# Reshaping a minibinder against a Bacillales alkaline-shock protein

The starting design was a 77-residue minibinder that lay edge to edge with a strand of its target, an alkaline-shock protein from Bacillales.

Target: MADNIGEIRIADNVVAVVAGVAVEEVSDVSVRSGGLYQDLAKKIQGGMKGINVSILDGRVTIDLRISVRYGVPIHHACNTLQKKVKETVEHITGLFVEAINVRVDTIEL

Starting design: EEEERFRIAMFNRINGTKMRIYLPEIGPEEAERALAELKLIAKRYGFRFALMPADAEEEEVEREFEELLEELEEEEQ

Computed backbone of the complex, before any changes:
Amino acid sequence: MADNIGEIRIADNVVAVVAGVAVEEVSDVSVRSGGLYQDLAKKIQGGMKGINVSILDGRVTIDLRISVRYGVPIHHACNTLQKKVKETVEHITGLFVEAINVRVDTIEL
Amino acid sequence: EEEERFRIAMFNRINGTKMRIYLPEIGPEEAERALAELKLIAKRYGFRFALMPADAEEEEVEREFEELLEELEEEEQ
Repeated sequence: MADNIGEIRIADNVVAVVAGVAVEEVSDVSVRSGGLYQDLAKKIQGGMKGINVSILDGRVTIDLRISVRYGVPIHHACNTLQKKVKETVEHITGLFVEAINVRVDTIEL
Repeated sequence: EEEERFRIAMFNRINGTKMRIYLPEIGPEEAERALAELKLIAKRYGFRFALMPADAEEEEVEREFEELLEELEEEEQ
């Protein structure tokens, strides 16, 4: 059995999955992950590629690596995404989201 | 040899949450064009931005933004 993980991992993975669901609701961006054709269990197990969560003292920091569609105002798309993620995570988990950092890796057609 | 690479960081704060956006690396010509555009729209849309070397550490950038943001919030009410 894995015993090297301490106590943070279940909560971090849950928040990452919740954030991923929120990202999928925003149409103009996509997370740099293995895609949805894969089993959702892999997302929980791996912490979702392109989504990193850190929880410190009940405060959540979420790091997202995304692609944005070409022609979309990037600051608007990213802020829309950030608002959605904040609302969804805080609503479901009850934790305060301290920061949401979005890294735009690519712009796609 | 190689041209300098830059990254644009944009940020604002919504309901106590720090919102940061990091754009892909760009060259100096692209950076100049982006700065000109961002100067025009940042005031309109209520965000702040910085141009930084592409190799800047994210932790260093975050620390600098937090200090600047605290100063700006005191000025803006």

The binder's second strand paired through K18, R20 and Y22 with the target's backbone from E98 to V104. Binder M19 and I21 rested on a target helix, around Q82 and C78, while M10, I41, Y45 and F47 gathered at the target's H75.

All structures and binding effects described here were computed, not measured. Each variant was built on and compared with the incumbent, the best design so far.

## M to L at position 19, E to K at position 58

This pair was predicted to be harmless but no better, so the incumbent stayed. L19 kept methionine's packing on the target's Q82 and I100 but missed K86, while K58 gained a salt bridge to target D63. Loss and gain may have cancelled, or both mattered little.

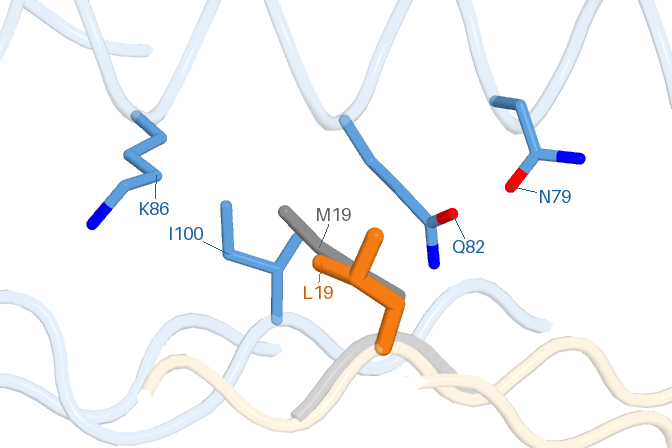
M to L at position 19 near target Q82, K86 and I100, with the old side chain gray, the new orange and the target's residues blue. The close-ups each come from a single predicted structure, whose polar contacts are dashed; the description keeps to bonds found in a majority of the models.

## R to W at position 7, M to E at position 19

These changes were predicted to be very harmful, leaving no reliable binding pose. R7 had sat near the target's similarly charged R103. M19 had covered target I100, and partly burying a carboxylate there may have been costly.

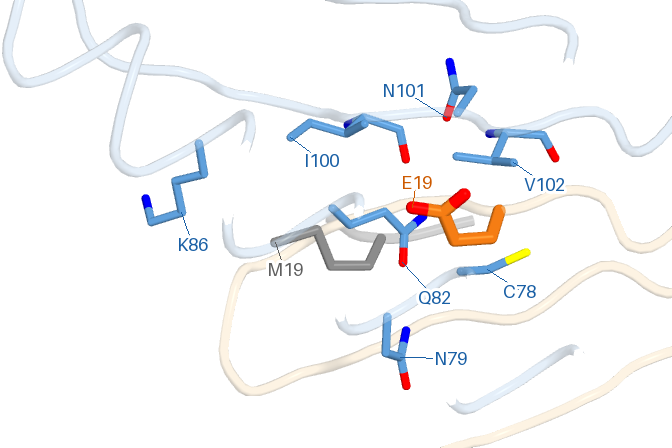
M to E at position 19, overlaid on the earlier pose, near target Q82, K86 and I100.

## N to W at position 12, I to L at 21, Y to E at 22, L to E at 23

The variant was predicted to be severely harmful and could not be placed confidently. Binder I21 and Y22 had touched target C78 and R103, while N12 and L23 only grazed the target. No single change could be blamed.

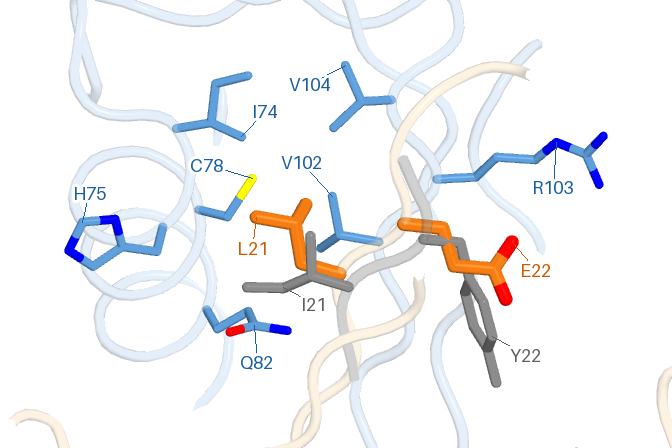
I to L at position 21 and Y to E at 22, overlaid on the earlier pose, near target C78 and R103.

## R to T at position 20, I to T at 21, P to K at 24, E to Y at 58

Together these were predicted to be very harmful, with no dependable pose. They replaced side chains that had touched the target's N101, C78 and V104, possibly stripping too much support from the paired strand.

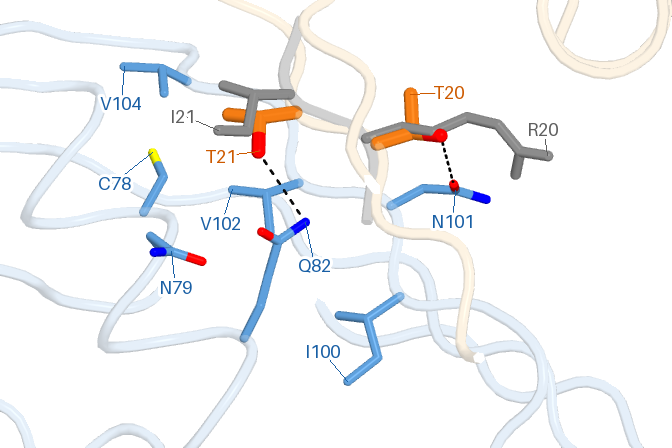
R to T at position 20 and I to T at 21, near target C78 and N101.

## G to L at position 16, K to M at 18, R to L at 20, I to L at 21

This set was predicted to be strongly harmful, and the pose became uncertain. Nonpolar replacements could not reproduce K18's salt bridge to target E98 or R20's hydrogen bond to N101. Losing glycine may also have strained the preceding loop.

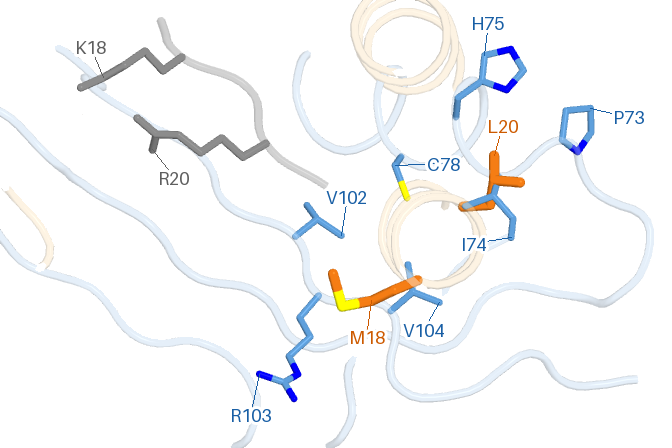
R to L at position 20 and K to M at 18, overlaid on the earlier pose, with target C78, V102 and R103.

## Y to E at position 22, L to A at position 38

The pair was predicted to be helpful and became the incumbent. E22 kept tyrosine's backbone pairing and packing, and added a salt bridge to the target's R103. Binder R7, L23 and P24 gained packing on target R103, I74 and I107, respectively. Position 38 had no lasting contact either way, so charge pairing was the likelier explanation, though it was not isolated.

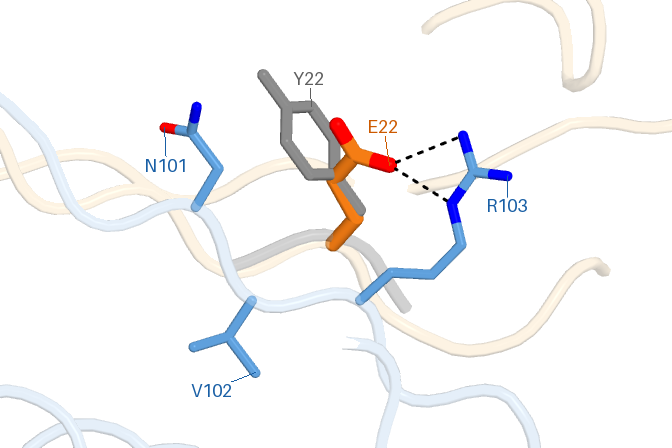
Y to E at position 22 beside target R103.

## E to S at position 1, M to F at 19, L to F at 23, V to K at 61

These changes were predicted to be helpful, and all passed into a new incumbent. F19 touched the target's Q82 and I100, as methionine had, while F23 extended leucine's contact with I74 to H75. The broad rings may have covered the target better. Binder R7 also gained a hydrogen bond to target V104's backbone. S1 stayed clear, and K61 brought a like charge near R103, hardly an obvious benefit.

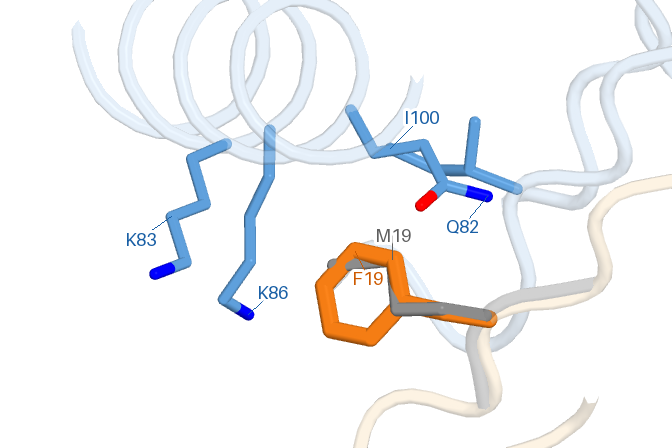
M to F at position 19 near target Q82 and I100.

## F to L at position 19, I to F at position 41

The combination was predicted to be harmful. The smaller L19 lost the target's I100, although F41 still reached H75. Binder R20 lost its backbone hydrogen bond to target Q82 and F23 left H75, suggesting a shifted fit.

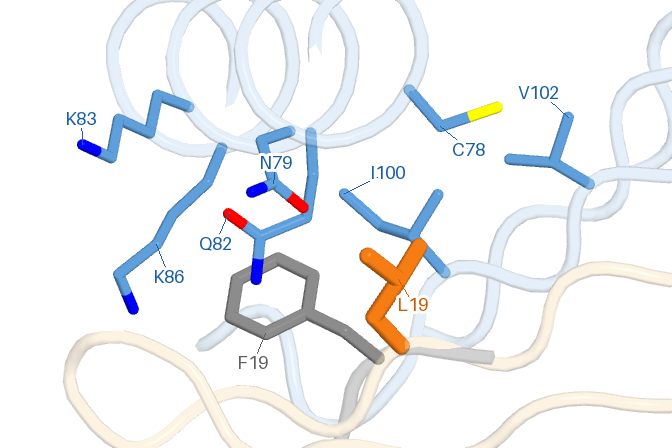
F to L at position 19 near target Q82 and I100.

## F to L at position 19, I to T at 21, I to Y at 41, M to V at 52

This variant was predicted to be harmful. L19 kept its partners, and T21 added a hydrogen bond to target Q82 while still touching C78. However, Y41 lost target H75, and threonine offered less nonpolar surface, either of which could have mattered. Position 52 remained outside the interface.

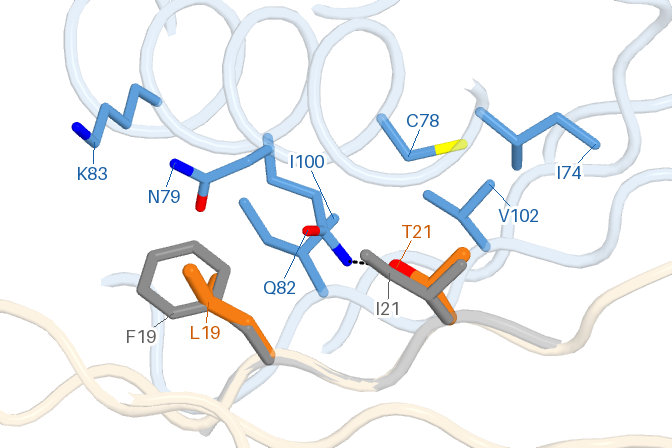
I to T at position 21 and F to L at 19, near target C78, Q82 and I100.

## I to K at position 14, F to L at 19, E to N at 22, K to V at 61

These were predicted to be very harmful. Neutral N22 lost the salt bridge to the target's R103, and binder R7 lost its hold on R103 and V104. K14 merely brushed the target. L19's added contact with target C78 and the removal of K61's like charge evidently did not compensate.

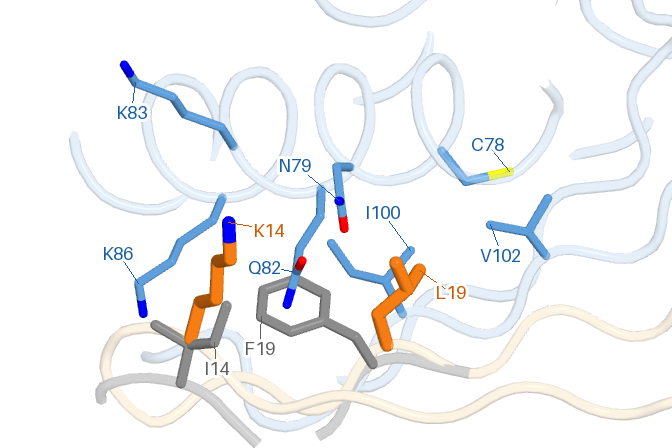
F to L at position 19 and I to K at 14, near target N79, Q82 and I100.

## K to R at position 18, I to P at position 41

The pair was predicted to be harmful, even though R18 formed a salt bridge with target E98. P41 lost target H75, and proline, which lacks a backbone NH, may have distorted the binder's first helix.

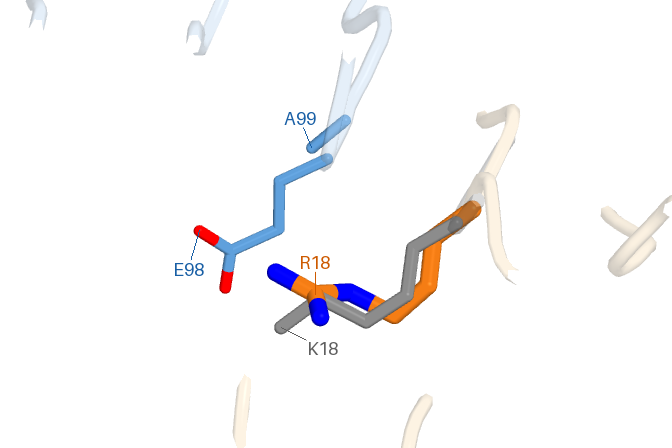
K to R at position 18 beside target E98 and A99.

## R to Y at position 7, I to N at position 21

Both together were predicted to be harmful. Y7 gave up arginine's contacts with the target's R103 and V104 and its salt bridge to D105. N21 hydrogen-bonded to target Q82, but as with threonine, that bond brought no overall gain.

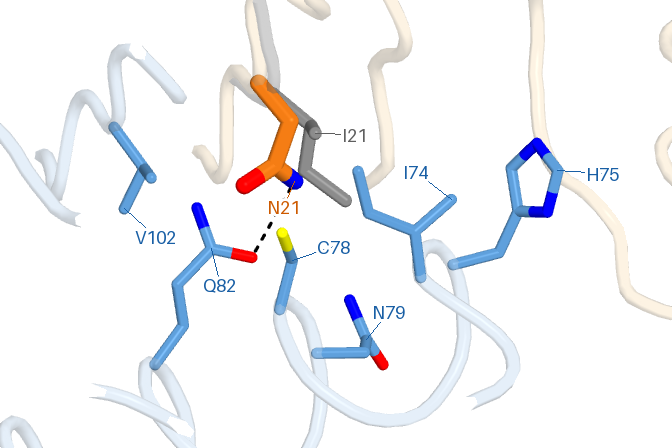
I to N at position 21 near target C78 and Q82.

## R to N at position 20, E to W at position 22

This variant was predicted to be harmful, although backbone pairing survived. N20 traded packing on target N101 for a hydrogen bond. W22 lay against target R103 without offsetting its charge, again suggesting that the salt bridge mattered.

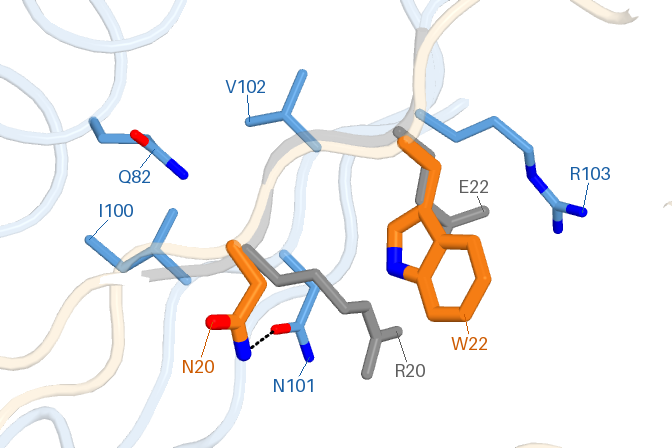
R to N at position 20 and E to W at 22, beside target N101 and R103.

## R to E at position 7, F to L at position 19

These changes were predicted to be harmful. An acid might seem suited to the target's R103, but E7 made no lasting contact, forfeiting arginine's links to V104 and D105. L19 shifted from target I100 toward C78 and N79.

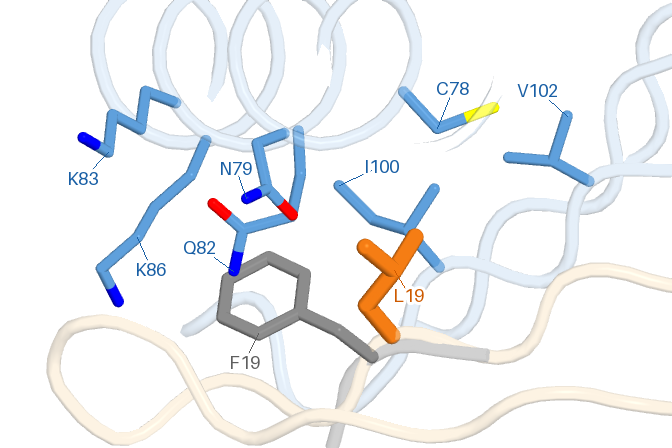
F to L at position 19 near target C78, N79, Q82 and I100.

## I to H at position 41, Y to W at position 45

The pair was predicted to be harmful. H41 and the unchanged F47 lost the target's H75, and W45 only skimmed it. Binder M10 gained contact there, but the cluster probably fitted less snugly.

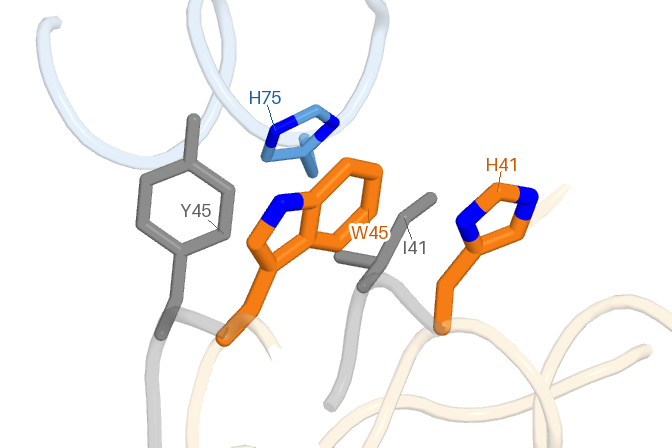
Y to W at position 45 and I to H at 41, around target H75.

## T to I at position 17, R to E at position 20

This variant was predicted to be very harmful and yielded no trustworthy pose. Isoleucine lacks the hydroxyl that suited T17 to hydrogen bonding with target K86 and V97's backbone. E20 also reversed a charge facing target N101, so the cause remained ambiguous.

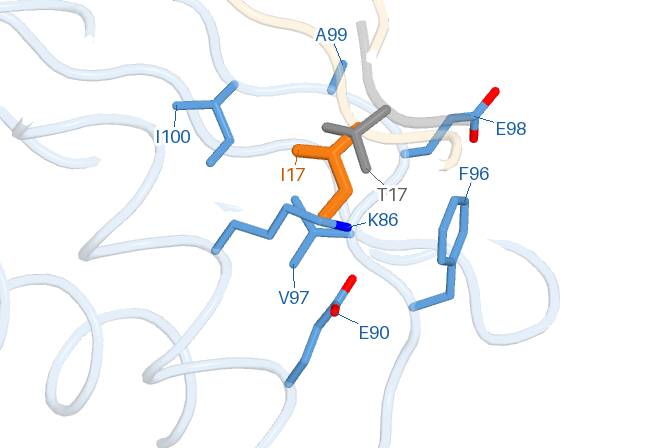
T to I at position 17, overlaid on the earlier pose, near target K86 and V97.

## The final design and what the target wants

The best design carried S1, F19, E22, F23, A38 and K61. It was predicted to bind far better than the start, with a confidently modelled interface.

Final design: SEEERFRIAMFNRINGTKFRIEFPEIGPEEAERALAEAKLIAKRYGFRFALMPADAEEEEKEREFEELLEELEEEEQ

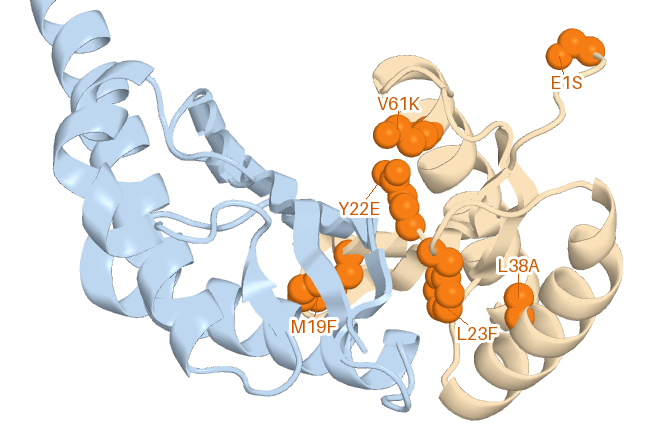
The final complex, target pale blue and binder pale orange, with side chains that differ from the start as orange spheres.

The predictions favored a binder strand paired with the target's E98 to V104 through positions 18, 20 and 22. Around it, they favored threonine at 17 for target K86, arginine at 20 over N101, glutamate at 22 for R103, and arginine at 7 for V104 and D105. Against the target's helix, they favored nonpolar bulk: phenylalanine at 19 and 23, isoleucine at 21, and binder I41, Y45 and F47 around H75.

They argued against a smaller or charged residue in place of F19, polar residues at 21, a neutral residue at 22, and replacing R7 or I41. Since changes always came in groups, these preferences remain inferences.